# Editing a minibinder against phosphoribosyl-AMP cyclohydrolase

The target was a bacterial phosphoribosyl-AMP cyclohydrolase, an enzyme of histidine biosynthesis, and the starting design was a helical minibinder of 92 residues.

Target sequence: MTHDEIDLERLVKFNSDGLVPAIVQDSTNNEVLMMAWMNLESLRLTLSSGRTWFYSRSRQELWAKGDTSGAIQEVMSLLYDCDGDTLLIKVIQRGSGACHTGNYSCFYRDLIADSKMAS

Starting design: PTKKERKKMKELREALRRMLRMLGQGYNKLVLYYRSLGIYNSLEKFMTKKEKKEVEKLIEEMKESEDEEEIFKAFRKIANKLLKVIERALKQ

Structure prediction before any mutation:
């Protein structure tokens, strides 16, 4: 099928490494689940597949969230900020949650409380 | 269809059913448009020429619409047609 592609590179400002940060939010309860990096290819895969794809800086490869764990994030909405350099992806979180540690959200550790215990 | 294709079709069937159930709960037009294209492209080889033409027309109508109700109506038609293609292919 012939289709018009939106010129994502005109709208989204990728950094010098070709990456943009993406905040992932649960669409039903508004909880921020995680943050990860995307390049243009992972953004296009996210749109076409309907599930989040990211770029791993450490592995230098694309990865589809939930492929191993079953914790797939189905995309409901994709927004970008006023400067165009950050994405907000509202998702339906499948499975047990977004964090590899088993937590629903990756943002569960208390920096202040933990810093007092560590010192 | 191959074993891999059957697995993909079952996944697409479930995705279409979920999207239909949750339509109006936050899906924006761009997501509906690109997801429709992605599923269509995955199923294209199992569709008749008439079916392809009908679904392509609906995808274009959805793309051109700025009315939420029209967008949802078009997506429901697309999803139901694609579900029919999947059910037929899985029976074969």
């Amino acid at each position: 099928m012939t289709h018009d592609e939106i010129d994502l590179e005109r709208l989204v400002k990728f950094n010098s490494d070709g990456l943009v940060p993406a905040i992932v939010q649960d669409s039903t309860n508004n909880e921020v689940l995680m943050m990860a990096w995307m390049n243009l290819e992972s953004l296009r895969l996210t749109l076409s597949s309907g599930r989040t794809w990211f770029y791993s800086r450490s592995r230098q490869e694309l990865w589809a969230k939930g492929d191993t764990s079953g914790a797939i994030q189905e995309v409901m909405s994709l927004l970008y900020d006023c400067d165009g350099d950050t994405l907000l992806i509202k998702v339906i979180q499948r499975g047990s949650g977004a964090c590899h540690t088993g937590n629903y959200s990756c943002f569960y550790r208390d920096l202040i409380a933990d810093s007092k215990m560590a010192s | 269809p191959t074993k891999k294709e059957r697995k993909k079709m079952k996944e697409l069937r479930e995705a279409l059913r979920r999207m239909l159930r949750m339509l109006g709960q936050g899906y924006n037009k761009l997501v509906l448009y690109y997801r429709s294209l992605g599923i269509y492209n995955s199923l294209e080889k199992f569709m008749t020429k008439k079916e392809k033409k009908e679904v392509e027309k609906l995808i274009e109508e959805m793309k051109e619409s700025e009315d939420e109700e029209e967008i949802f109506k078009a997506f429901r038609k697309i999803a139901n047609k694609l579900l029919k293609v999947i059910e037929r292919a899985l029976k074969q």

All structures and outcomes here are computed predictions, and none has been tested experimentally.

The binder's first helix offered R18 to the target's E74 and M22 to its I92. In the following loop, Y27 and N28 lay along the target strand at M76 and S77. The second helix placed V31 on that strand, Y34 against the target's I6 and L47, and R35 by its S49 and G50. Parts of the second and third helices met the target's N-terminal tail, M1 to D4.

## Mutant 1: Y27->R and L30->Y

The binder's Y27 rested on the target's M76, while L30 only grazed its I6. The paired change seemed to hurt predicted binding badly. No reliable binding position emerged, so neither edit could be singled out.

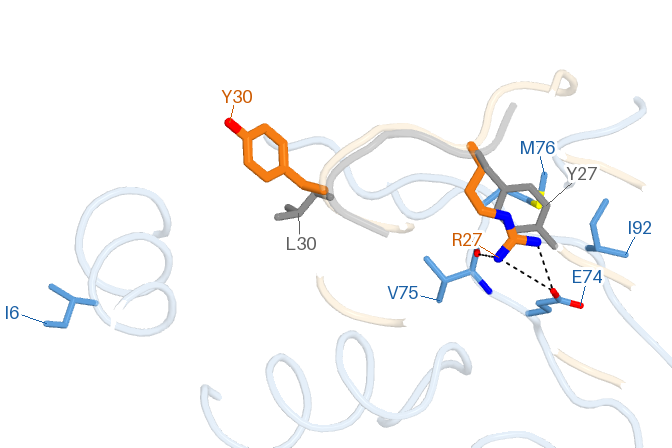
Y27->R and L30->Y near the target's I6 and M76, with old side chains gray, new ones orange and target residues blue. Only one of the repeated predictions is pictured each time, with dashes for its possible hydrogen bonds; the text follows the consensus of the predictions, so the two can differ.

## Mutant 2: G26->F and E44->S

G26 lay at the fringe of the target's M76 and S77, and E44 just reached its M1. This variant was predicted to bind less strongly than the starting design. Its placement was uncertain. Glycine permits unusual backbone angles, so phenylalanine may have strained the loop.

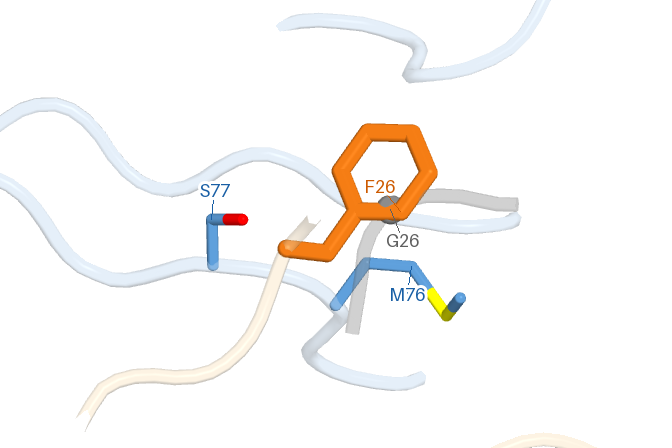
G26->F beside the target's M76 and S77.

## Mutant 3: Y27->R and I59->M

Y27 covered the target's M76, and I59 touched its M1. Following these edits, the modelled complex was less stable. The binder could not be placed reliably, though charged arginine would plausibly make a poorer partner for methionine than an aromatic ring.

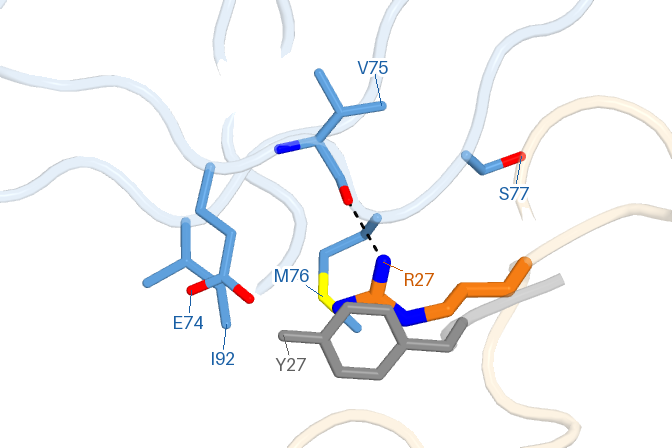
Y27->R near the target's E74 and M76.

## Mutant 4: Y27->W and Y33->R

Y27 was again replaced at the target's M76, along with Y33, which skimmed its H3 and D4. The binder was then expected to bind far more weakly. It had no dependable pose. Keeping position 27 aromatic was not enough, at least alongside Y33->R.

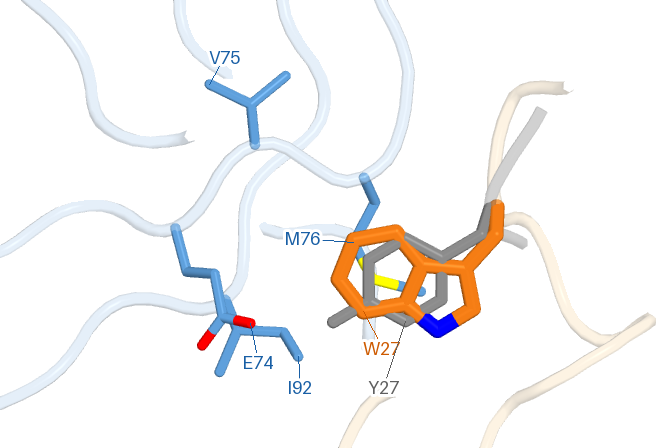
Y27->W near the target's M76 and I92.

## Mutant 5: L30->Y and R35->L

L30 brushed the target's I6, while R35 lay against its S49 and G50 and hydrogen-bonded to the S49 backbone. The change seemed to do great harm to computed binding, leaving the pose unresolved. Leucine's side chain cannot donate a hydrogen bond, and tyrosine may have been too bulky at position 30.

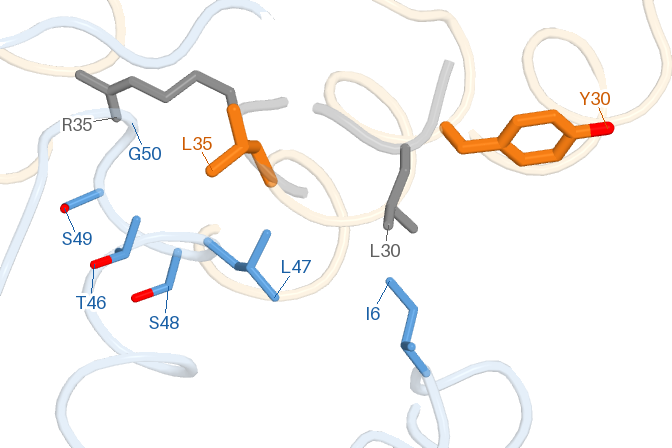
R35->L and L30->Y with the target's I6, L47, S49 and G50.

## Mutant 6: R18->A and I59->A

R18 formed a salt bridge with the target's E74, despite the like charge of its nearby R94, and I59 touched its M1. This mutant was predicted to bind much less strongly than the starting design. No trustworthy pose was found, but losing the salt bridge was one plausible cause.

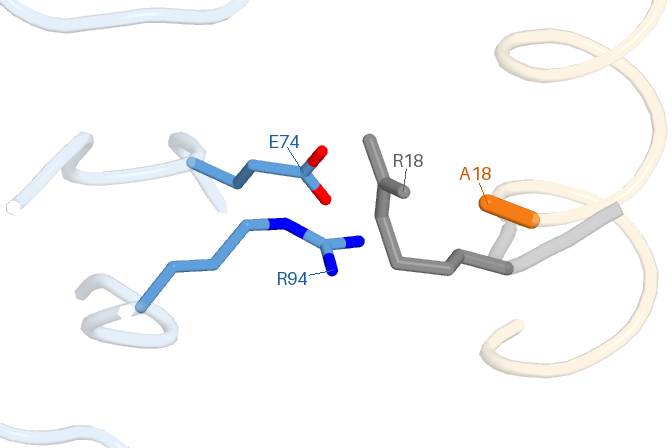
R18->A near the target's E74 and R94.

## Mutant 7: L30->V and K63->R

L30 hardly met the target's I6, whereas K63 formed a salt bridge with its D4. Following these edits, the modelled complex was far more stable, and this became the best design so far.

V30 now nestled against the target's L47. R63 only grazed D4, and the binder's N28 lost its hydrogen bond to the target's S77. The compact valine may have seated the helix better, although neither edit was tested alone.

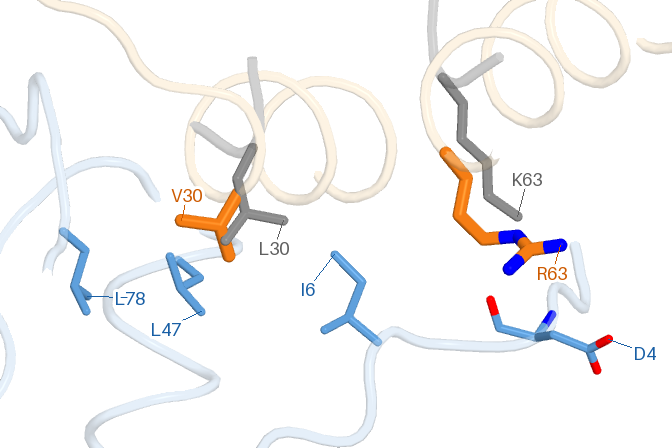
L30->V and K63->R with the target's D4, I6 and L47.

## Mutant 8: N28->L

N28 shared a backbone hydrogen bond with the target's M76, touched its S77 and hydrogen-bonded to the backbone of its L78. With leucine there, the binder was expected to bind much more weakly and had no reliable placement. Asparagine's amide probably helped fasten the loop to the strand, which a hydrocarbon side chain could not do.

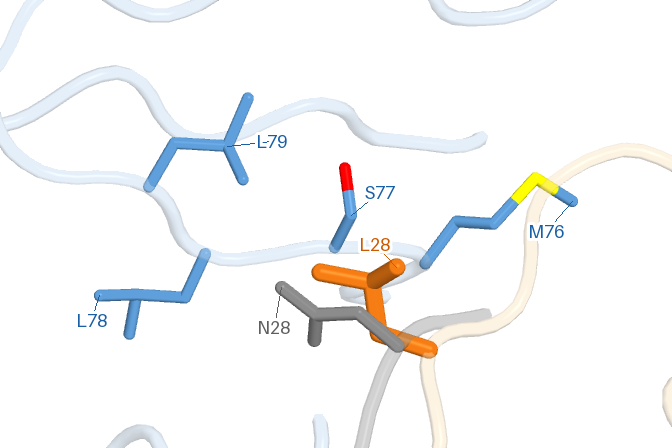
N28->L along the target's M76 to L79.

## Mutant 9: G38->T

G38 made only glancing contact with the target's S48. The change seemed to help predicted binding and was carried forward. T38 sat against S48, and the binder's R18 added close contact with the target's E74. Threonine probably filled a small gap that glycine had left open.

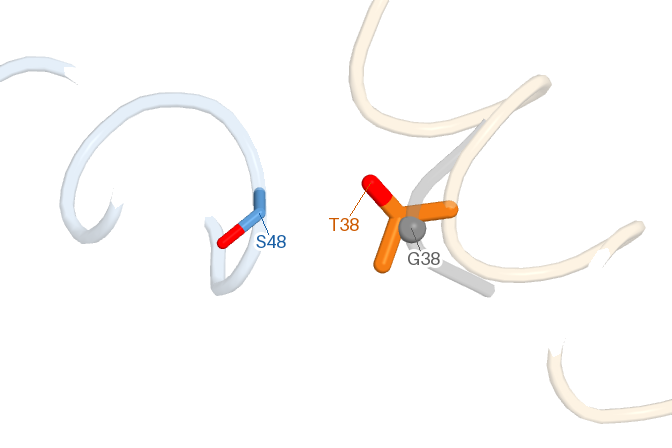
G38->T beside the target's S48.

## Mutant 10: Y33->S and T38->S

Y33 now leaned on the target's D4, and T38 on its S48. This variant was predicted to bind less strongly than the best design so far.

S38 kept the contact and added a hydrogen bond to the S48 backbone, but S33 made no lasting contact. The binder's V30 and L37 lost the target's L47 and M1, respectively, and its R35 lost the bond to S49. Shrinking both side chains may have loosened the whole helix.

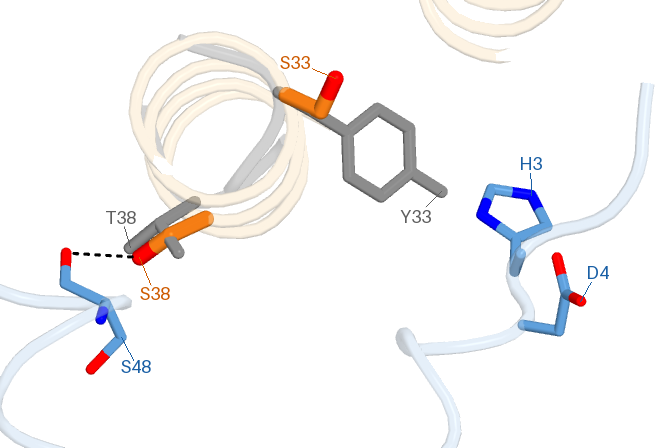
T38->S and Y33->S near the target's H3, D4 and S48.

## Mutant 11: I59->V

I59 lay against the target's M1. Following the edit, the modelled complex was about equally stable, and isoleucine was retained. The shorter valine no longer touched the target steadily, suggesting that this contact contributed little.

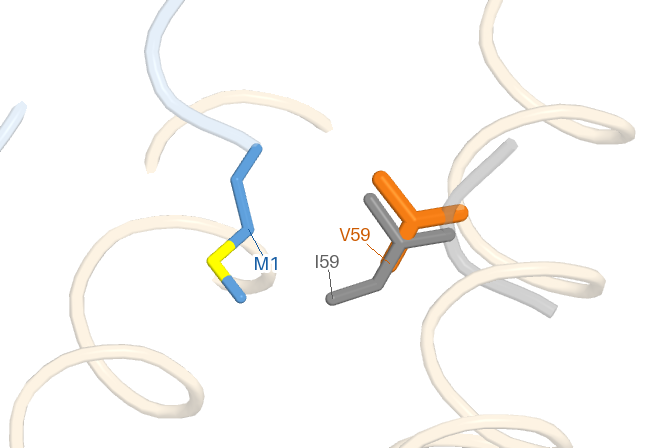
I59->V near the target's M1.

## Mutant 12: Y27->I and E56->I

Y27 contacted the target's M76, and E56 its M1. After these edits, the binder was expected to bind far more weakly. I27 still met M76, but I56 lost steady contact. The binder's Y40 and N41 also lost interactions with M1, and its V30 left the target's L47. The damage may therefore have reflected a wider shift across the interface.

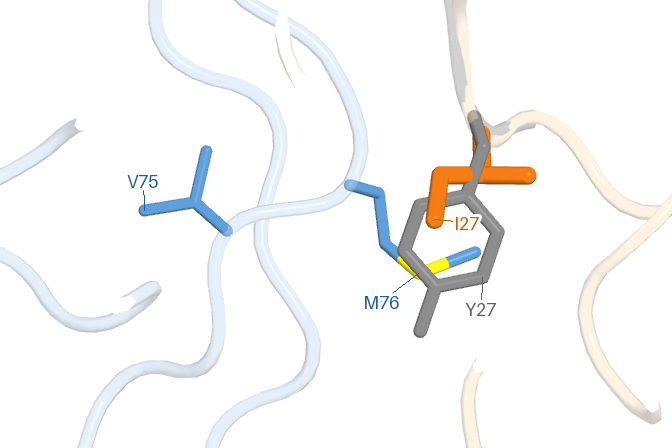
Y27->I beside the target's V75 and M76.

## Mutant 13: M9->I and E60->K

M9 had no persistent target contact, and E60 only brushed the target's M1. The change seemed to help predicted binding, and both edits entered the best design so far.

Neither new residue touched the target steadily, so direct contacts did not explain the gain. Elsewhere, the binder's Y34 reached the target's E5, and its R63 hydrogen-bonded to the D4 backbone. Replacing a negative charge with a positive one may have suited the acidic tail.

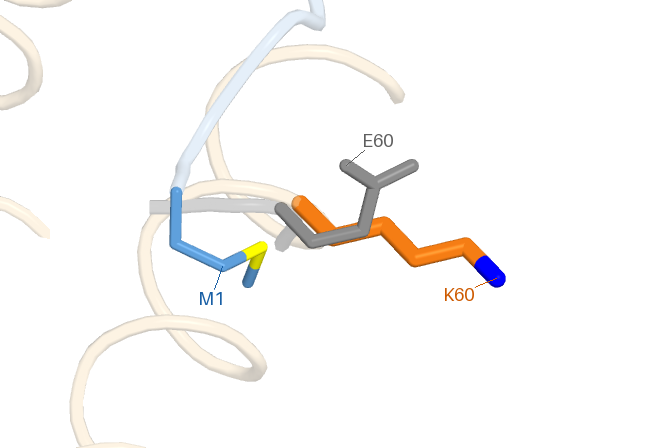
E60->K near the target's M1.

## Mutant 14: R18->Q and T38->M

R18 lay against the target's E74 in a salt bridge, and T38 touched its S48. This mutant was predicted to bind far less strongly than the best design so far.

Q18 kept only a hydrogen bond to E74, while M38 still met S48. The binder's R63 traded its backbone bond to the target's D4 for a salt bridge. As in mutant 6, losing the charge at position 18 was a likely cost, though methionine's bulk could also have mattered.

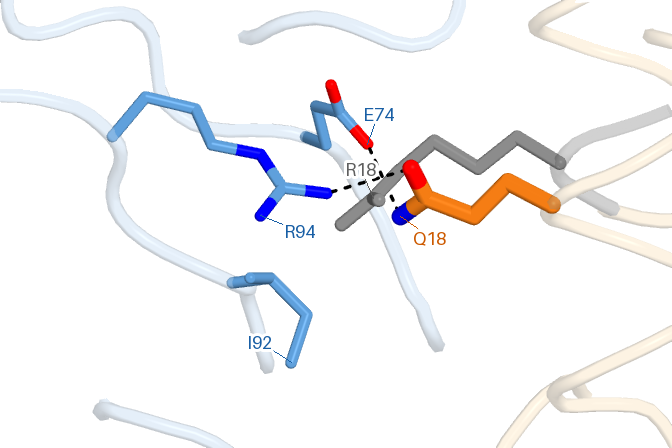
R18->Q with the target's E74, I92 and R94.

## Mutant 15: G26->V and R63->Y

G26 skirted the target's M76 and S77, and R63 hydrogen-bonded to its D4 backbone. Following these edits, the modelled complex was much less stable, with no well-defined pose. Valine may have distorted the loop, or tyrosine may have suited the acidic tail poorly.

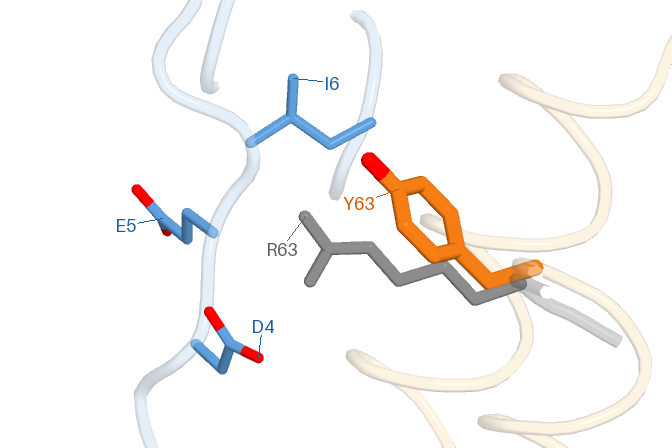
R63->Y near the target's D4, E5 and I6.

## Mutant 16: N28->L and E44->V

N28 held the target strand from M76 to L78, and E44 now hydrogen-bonded to the backbone of the target's M1. With both replaced, the binder was expected to bind much more weakly. Its position was again unresolved. N28->L had done similar damage alone, so this said little about E44.

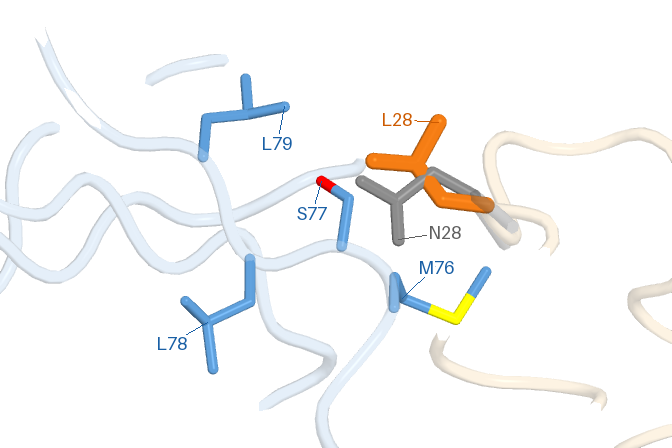
N28->L beside the target's M76, S77 and L78.

## Mutant 17: N41->Q and E56->L

N41 lightly touched the target's M1 and T2, and E56 rested on its M1. The change seemed to hurt predicted binding and was not kept. Q41 touched and hydrogen-bonded to the target's H3, while L56 still met M1, so these contacts did not explain the decline.

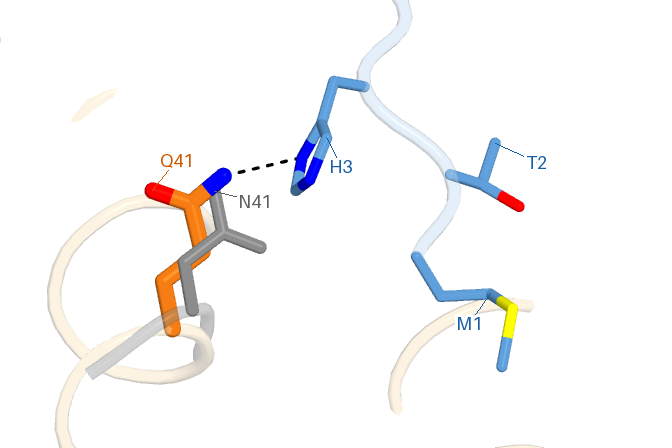
N41->Q near the target's M1, T2 and H3.

## The final design

The best design overall was mutant 13, carrying M9->I, L30->V, G38->T, E60->K and K63->R. It had a confidently modelled interface and was predicted to bind far better than the start.

Final design: PTKKERKKIKELREALRRMLRMLGQGYNKVVLYYRSLTIYNSLEKFMTKKEKKEVEKLIKEMRESEDEEEIFKAFRKIANKLLKVIERALKQ

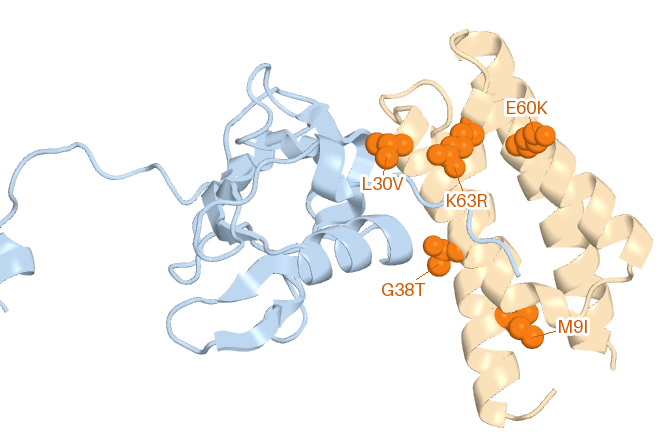
The final complex, with the target pale blue, the binder pale orange and side chains that differ from the start as orange spheres.

## What this target wants

Along the target's E74 to L78 strand, the predictions favored the binder's positively charged R18 opposite E74, the amide of N28 by the backbone, and tyrosine at 27, which covered M76 and finally also hydrogen-bonded to E74. The nonpolar M22 and V31 rested on this strand too, but were never varied.

At the target's L47 to G50, they favored modest side chains, V30 against L47 and T38 against S48, with R35 donating hydrogen bonds to the backbone. Along the target's acidic tail, the favored design used the rings of Y33 and the unvaried Y34, with positive residues at 60 and 63. Contact between position 59 and the target's M1 appeared dispensable.

The clearest thing to avoid was leucine at binder position 28. The predictions also disfavored replacing G26 or Y27, neutralizing R18, putting tyrosine at 30 and making position 56 hydrophobic, though each of those warnings came only from paired edits.